A nanobody against the FKBP-type domain of Borrelia hermsii trigger factor

A strand glutamate, the last in a short acidic run, marks this site on the FKBP-type PPIase domain of trigger factor from Borrelia hermsii. Every structure and binding outcome here is computed rather than measured.

The target sequence is: GSIVRVDFVELDDSLSEILTTKRQDFVFTVGESNNYYGFDNDIIGMKKDEEKIIEKNYSADYKFSELANSFKRLKIIIKDIKKRDIP

The starting nanobody is: EVQLVESGGGLVQAGGSLRLFCAASGFIFSSNSMAWLRQAPGKRREWVALINPDGSTMYAKSVKDRFTISRDNAKNTVSLQMNSLKPEDTAIYFCAKSVSPGYHYTWSWGQGTQVTVSS

Structure prediction before any mutation:
């Protein structure tokens, strides 16, 4: 997968940012990360500077217990995309 | 110089329909999530509907299945089809753009268009 740099933040029921959850310039490889929120598939096809707001429901057996049985809204902004095809 | 210009508001009877329009300029429209917000007198502004660049949508519970948000990236427009209107839908409706990271607020909005639903 591609290496991406993203900003993300949880949104409350009024779609306002929950600042304690805000992360800027987070770098990971799509499909290979232990992403806490599990949004790798949600960002497939996004372009640099594109944003997306998503809703996620986490199962009772989700690997991070803090999120298990919860509902979250996230705003994600792609800051950079680098292909890993040619090292 | 972001500009968001709402139109299409008016007076309508309960049970009726109305379509709002938003013309957007001054930013890369196709990369931004867009929303409609509303504010009734004496109440806090609340979100109503949202549409992502890829066309996926979200709705507040109070309007789900009655309102439909859509966008036209070629014309830089967002619209809101409002059906089965109720008096509690009376508000100023604002077209809104999500704001870049690094700001303390999430949305930027236009001057709004008044919707009044009579019983």
């Amino acid at each position: 997968g591609s290496i991406v740099r993203v900003d993300f933040v949880e949104l409350d029921d009024s779609l306002s940012e929950i600042l304690t959850t805000k992360r800027q310039d987070f770098v990971f490889t799509v499909g290979e990360s232990n992403n806490y929120y599990g949004f790798d598939n949600d960002i497939i096809g996004m372009k640099k500077d594109e944003e997306k707001i998503i809703e996620k429901n986490y199962s009772a057996d989700y690997k991070f217990s803090e999120l298990a049985n919860s509902f979250k809204r996230l705003k994600i902004i792609i800051k950079d995309i680098k292909k890993r095809d040619i090292p | 110089e972001v500009q968001l210009v709402e139109s299409g508001g008016g007076l309508v009877q309960a049970g009726g329909s109305l379509r709002l329009f938003c013309a957007a300029s001054g930013f890369i429209f196709s990369s931004n999530s867009m929303a409609w917000l509303r504010q009734a007198p004496g109440k806090r502004r609340e979100w109503v509907a949202l549409i992502n660049p890829d066309g996926s949508t979200m709705y507040a519970k109070s309007v789900k299945d009655r309102f439909t948000i859509s966008r036209d990236n070629a014309k830089n427009t967002v619209s809101l089809q409002m059906n089965s209107l109720k008096p509690e839908d009376t508000a100023i409706y604002f077209c809104a753009k999500s704001v870049s990271p690094g700001y303390h607020y999430t949305w930027s909005w236009g001057q709004g268009t008044q919707v009044t639903v009579s019983s």

Numbering runs sequentially along each chain and follows no antibody scheme. The glutamate is target E51, which the binder meets with S31, S33 and S98. CDR2 lies along the same target strand, from E50 to E55, while framework W47 and CDR3 reach the target loop from D13 to E17. Each mutant is built on and compared with the best design so far, which I call the reference.

For P53K/M58W/S98H, the predicted outcome is a large loss. In the reference, binder P53 rests on target E50, M58 covers target I53 and E55, and S98 hydrogen-bonds to target E51 and K75. The mutant cannot be placed reliably. All the replacements are bulkier, so crowding is plausible, but no single change can be blamed.

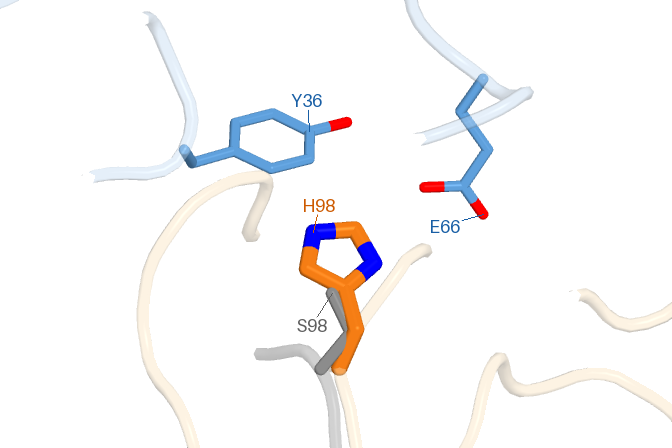
S98H near target Y36 and E66, with the old binder overlaid on the new pose, the old side chain gray, the new one orange and target residues blue. The close-ups each come from a single predicted structure, whose polar contacts are dashed; only those that persist from model to model count as bonds in the text.

N32T/V99N/W107L amounts to a major predicted setback. Binder W107 spans target L15 and I53, linking loop to strand, whereas leucine reaches only L15. Binder W47 also loses its hydrogen bond to the target D13 backbone. Contacts at binder positions 32 and 99 stay as they were, so I suspect the missing indole.

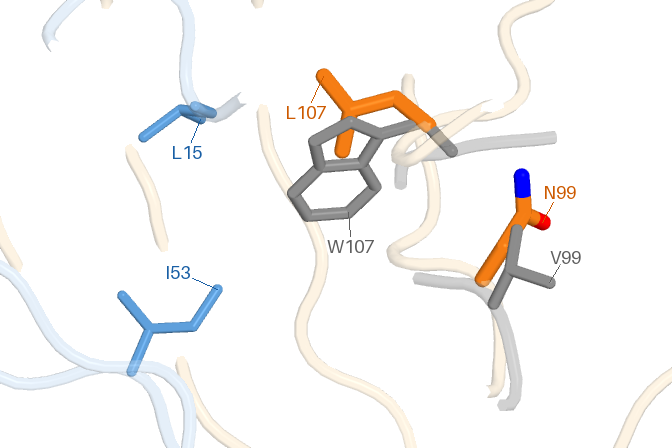
V99N/W107L with target L15 and I53.

If S56Y/W107M goes ahead, the reference is expected to remain much the better binder. Binder S56 only grazes target K52, while W107 provides that broad hydrophobic bridge. A flexible methionine may be a poor substitute for the flat ring, although the mutant's placement is too uncertain to show it.

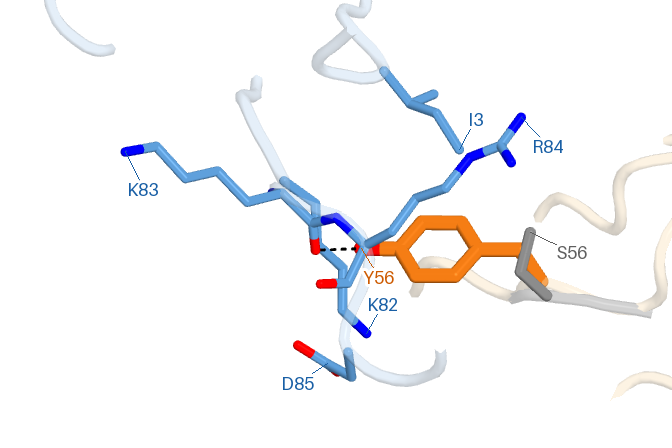
S56Y near target I3 and K82 to D85, with the old binder overlaid on the new pose.

With S100R, predicted affinity rises. The serine has no consistent partner, but arginine forms a salt bridge with target E51 and a hydrogen bond to the target D49 backbone. This change stands alone and earns the credit, probably because a long, positive side chain can reach the acidic run. The mutant becomes the reference.

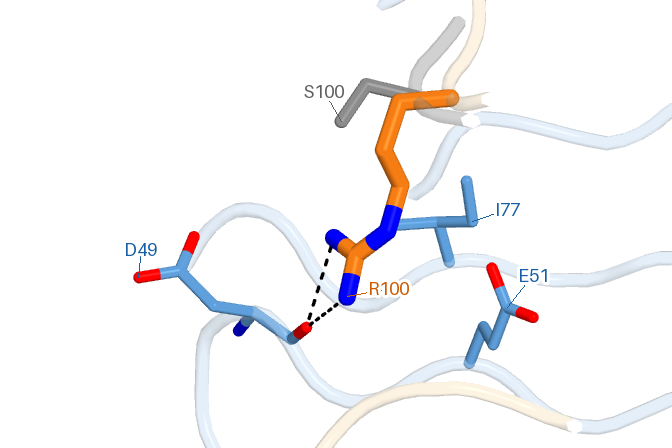
S100R with target D49, E51 and I77.

In the P53S/M58L/T106S mutant, modelled binding is weaker than in the reference. Locally little seems amiss: binder S53 hydrogen-bonds to target E50, L58 still covers target I53 and E55, and S106 bonds to the target backbone at L15 and E17. The cost may lie elsewhere, since binder R100 loses its bond to target D49 and approaches the like-charged target K79, while binder W107 loses its bond to the target L15 backbone.

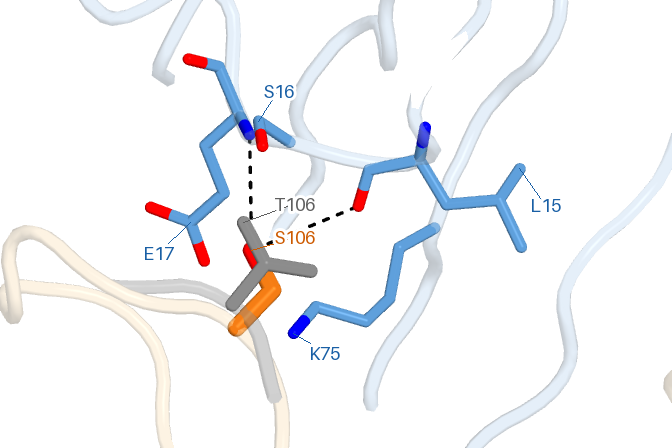
T106S with target L15, S16, E17 and K75.

Due to S33N/P101L/W107H, the predicted interaction is badly undermined. Binder N33 adds a hydrogen bond to target E51, and L101 spreads beyond target I77 onto D7 to V9, E17 and K75. Binder H107, however, only skims target S14 and L15, and W47 loosens its hold on that loop. The new contacts apparently cannot make up for the tryptophan.

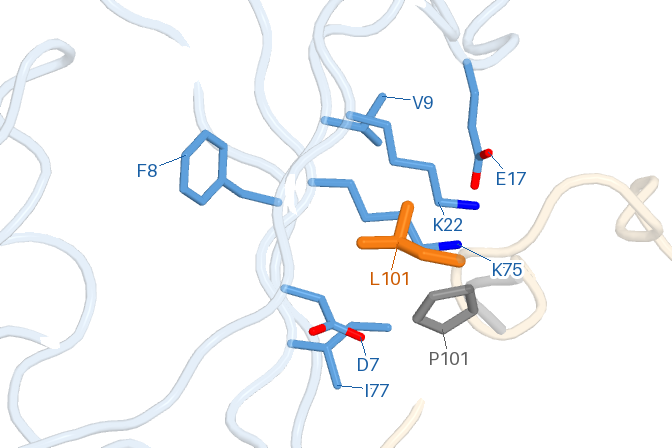
P101L with target D7 to V9, E17, K75 and I77.

For P101L/Y103K/W107F, the computed outcome is a heavy loss. The changes replace the proline against target I77, the tyrosine whose backbone bonds to target K22, and the tryptophan. No dependable pose emerges, so the cause is open, though phenylalanine lacks both the reach of indole and its hydrogen-bond donor.

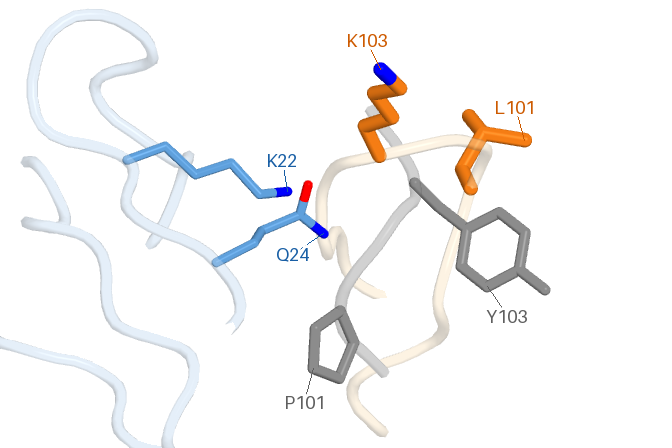
P101L/Y103K near target K22 and Q24, with the old binder overlaid on the new pose.

I28T/S31I/V99N comes out as a predicted improvement. Binder I31 keeps the main-chain hydrogen bond to target E51 and now lies against target D49 and E50, a reminder that acidic residues also offer carbon surface. Binder T28 has no lasting contact, and N99 keeps its backbone bond to target K75. The added packing is a likely explanation, though it is not isolated, and all three changes enter the reference.

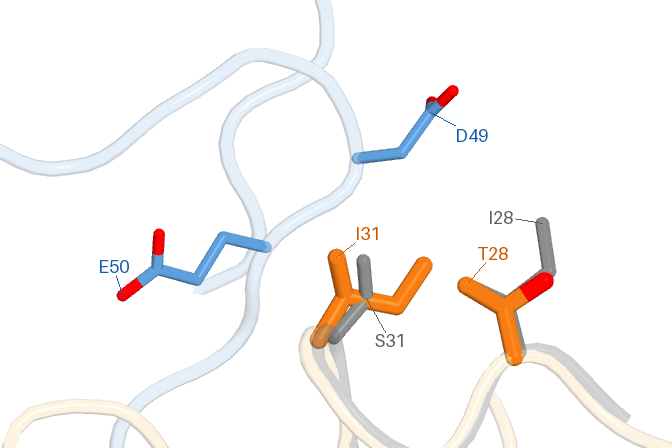
I28T/S31I with target D49 and E50.

If S33I/P53S is made, the reference is expected to stay the better binder. Binder I33 touches target E51 to I53 and K75 but gives up the backbone bond to E51, while binder S53 trades contact with target E51 for a hydrogen bond to E50. Binder S98 also lets go of target K75. Isoleucine may be too bulky here, but the serine could share the blame.

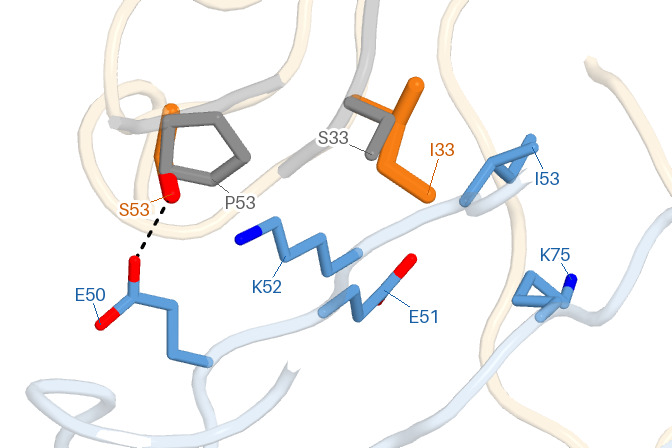
S33I/P53S with target E50 to I53 and K75.

Through N52Q/S98K/N99V, predicted affinity falls sharply. Binder S98 hydrogen-bonds to both target E51 and K75, whereas lysine pairs with the first but puts a positive charge beside the second, which may be why the pose shifts. Binder Q52 keeps target I53 but leaves K52, V99 loses the bond to target K75, and I31 comes away from the acidic run.

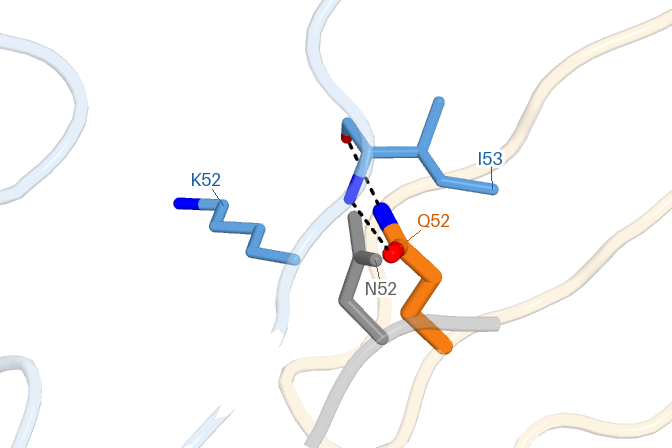
N52Q with target K52 and I53.

In the S33V/M58L/Y105G mutant, modelled binding is stronger than in the reference. Binder V33 gives up serine's backbone bond and sits against target E51, K52 and I53, without extending to K75 as isoleucine does. Binder L58 keeps methionine's partners, and position 105 has no stable contact either way. Valine may simply fit better, but the credit belongs to the set, which becomes the reference.

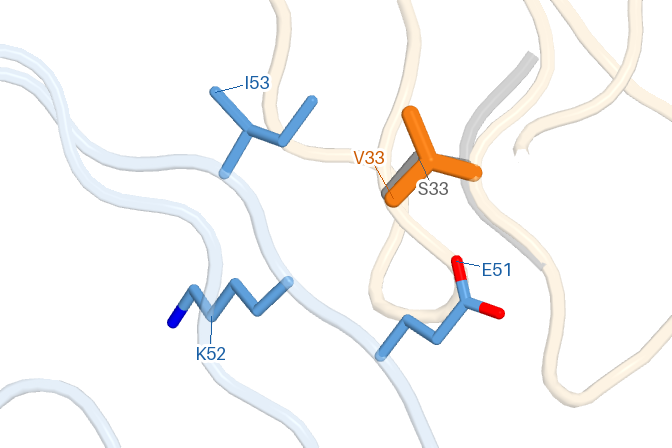
S33V with target E51, K52 and I53.

Under N32T/P53S/T106S, the predicted interaction is essentially undisturbed. Binder position 32 loses a hydrogen bond to target E51, while S53 exchanges packing for a bond to target E50 and S98 regains target K75. Binder position 106 stays in light contact with the loop. These trades seem to cancel, and the reference stands.

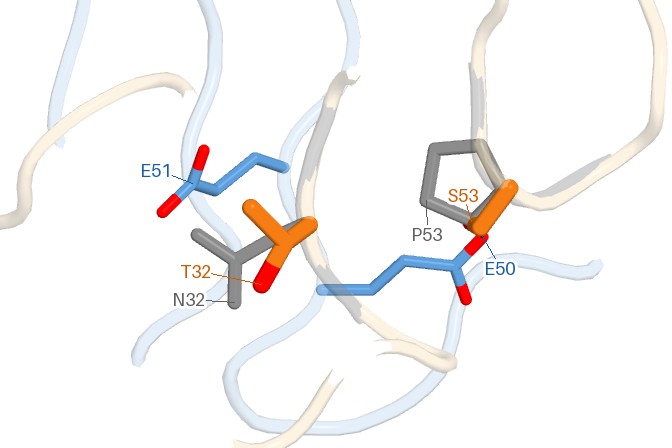
N32T/P53S with target E50 and E51.

For I31H/N52W/L58F, the predicted result is a severe loss. The original residues all line the target strand, with binder N52 hydrogen-bonded to the backbone of target I53. Rings may be too large for this close seam, though there is no trustworthy pose to inspect.

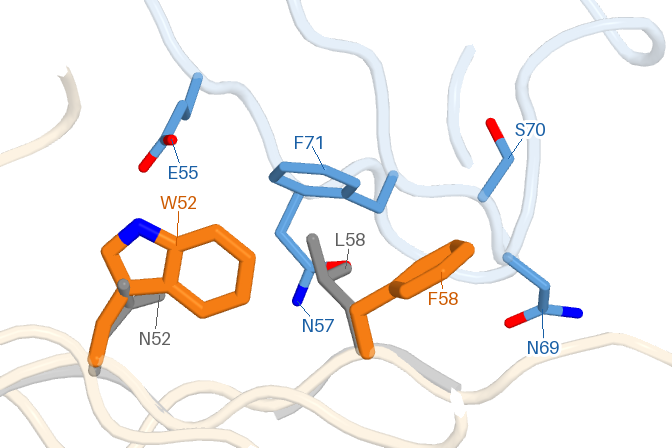
N52W/L58F near target E55, N57 and N69 to F71, with the old binder overlaid on the new pose.

V33L/D54Y adds up to a large computed setback. Tyrosine removes the charge that binder D54 offers target K52, and leucine enlarges a side chain already against the strand. Either could matter, and the mutant settles into no convincing pose that would separate them.

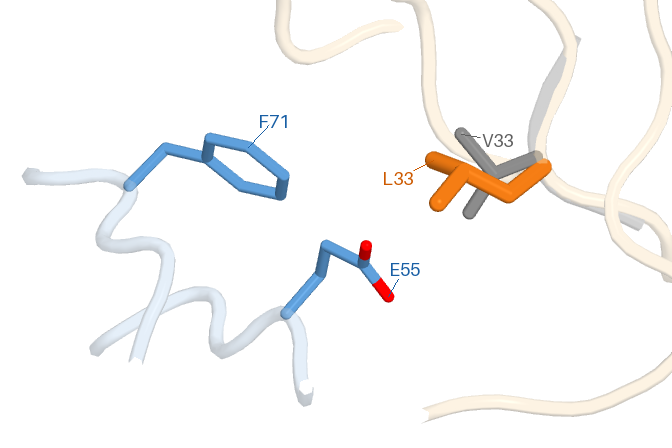
V33L near target E55 and F71, with the old binder overlaid on the new pose.

If P101S/G102S goes ahead, the reference is predicted to be outperformed. Binder S101 gives up proline's contact with target I77, S102 merely brushes target E17, L19 and K22, and T106 settles against target E17. These contacts hardly explain the gain, which might come from altered CDR3 backbone preferences. Both changes join the reference.

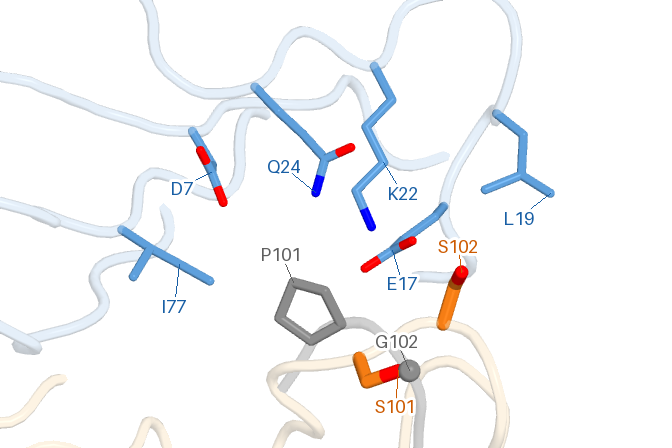
P101S/G102S with target E17, L19, K22 and I77.

With I31R/N52I/W107Y, predicted affinity drops steeply. Binder I31 and N52 hold the target strand and W107 ties it to the loop, so both parts of the site are altered at once. The new contacts cannot be read with any confidence, but isoleucine has no side-chain donor to offer the target I53 backbone.

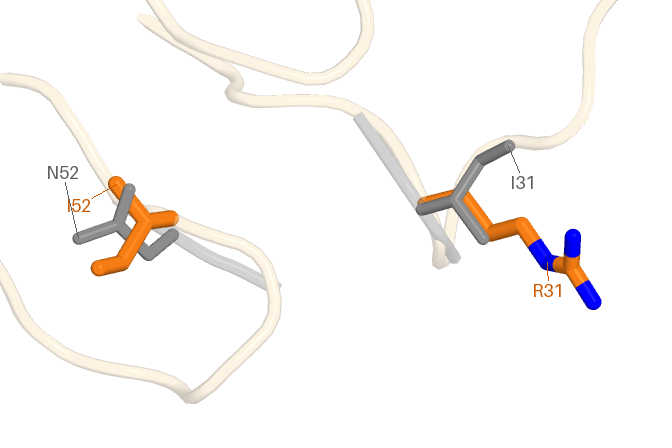
I31R/N52I, with the old binder overlaid on the new pose.

In the N32T/P53A/T106S mutant, modelled binding is about as strong as in the reference, which is kept. Binder T32 grazes target E51 as asparagine does, A53 retains target E50 but not E51, and S106 preserves the bond to the target E17 backbone. The smaller side chains seem to do much the same job.

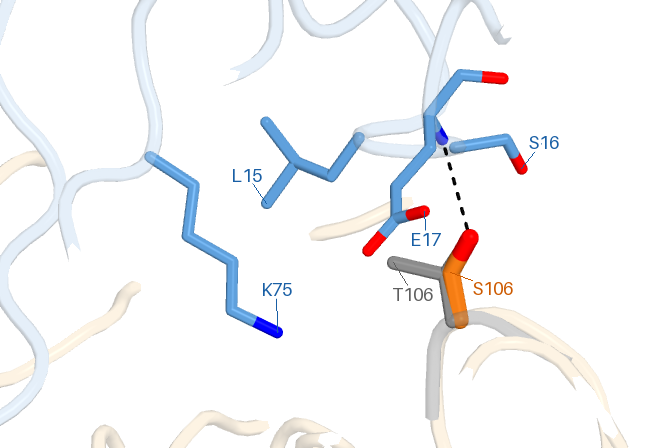
T106S with target L15, S16, E17 and K75.

N32H/S102Q leaves the predicted interaction about as it was. Binder H32 leans more fully on target E51, while Q102 has no regular partner and R100 loses its salt bridge to target D49. Gain and loss may offset each other, and the reference is unchanged.

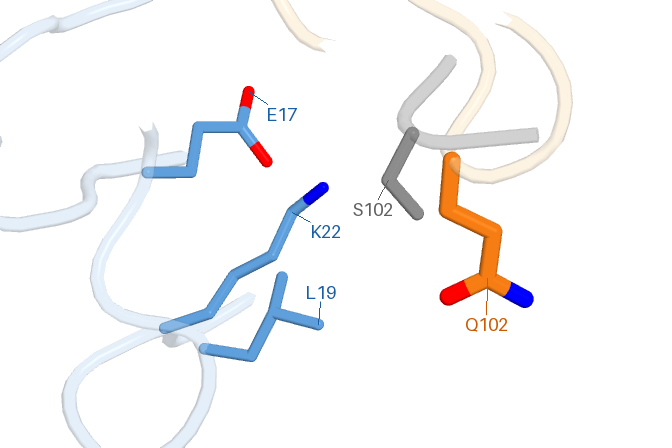
S102Q with target E17, L19 and K22.

For N32T/S101G/T106S, the computed outcome is a wash. Binder T32 and G101 only skim target E51 and K22, respectively, and S106 keeps its bond to target E17. Binder R100 trades its salt bridge to target D49 for packing against E51, while S98 regains target K75. This looks like another even exchange, and it is not carried forward.

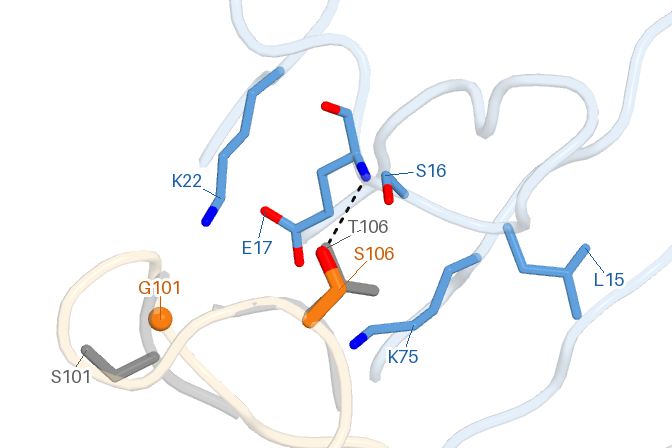
S101G/T106S with target L15 to E17, K22 and K75.

The best design overall carries I28T/S31I/S33V/M58L/V99N/S100R/P101S/G102S/Y105G. It is predicted to bind far better than the starting nanobody, and its interface is modelled with confidence.

Its sequence is: EVQLVESGGGLVQAGGSLRLFCAASGFTFSINVMAWLRQAPGKRREWVALINPDGSTLYAKSVKDRFTISRDNAKNTVSLQMNSLKPEDTAIYFCAKSNRSSYHGTWSWGQGTQVTVSS

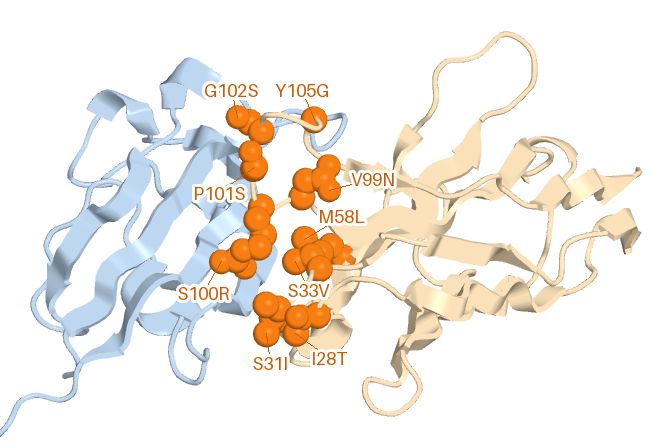
The whole final complex, with the target pale blue, the binder pale orange and side chains that differ from the start as orange spheres.

The predictions favor a binder that holds the target's acidic strand and its neighboring loop together. The clearest evidence is for arginine at binder position 100, which pairs with target D49 and E51. Along the strand, they favor moderate aliphatic side chains at binder I31, V33, L50 and L58, with N52 bonding to the target I53 backbone, D54 pairing with target K52, and a small, neutral S98 beside target E51. At the loop, binder W47 covers target D13 to L15, threonine or serine at 106 bonds to target E17, and W107 bridges target L15 and I53.

Binder positions 32, 53, 101 and 102 appear to allow some variety. The predictions argue against replacing W107, going larger than valine at 33, placing aromatic rings at 52, 54 or 58, or putting a bulky or positive residue at 98. Those cautions are inferences, since each comes from mutants carrying several changes.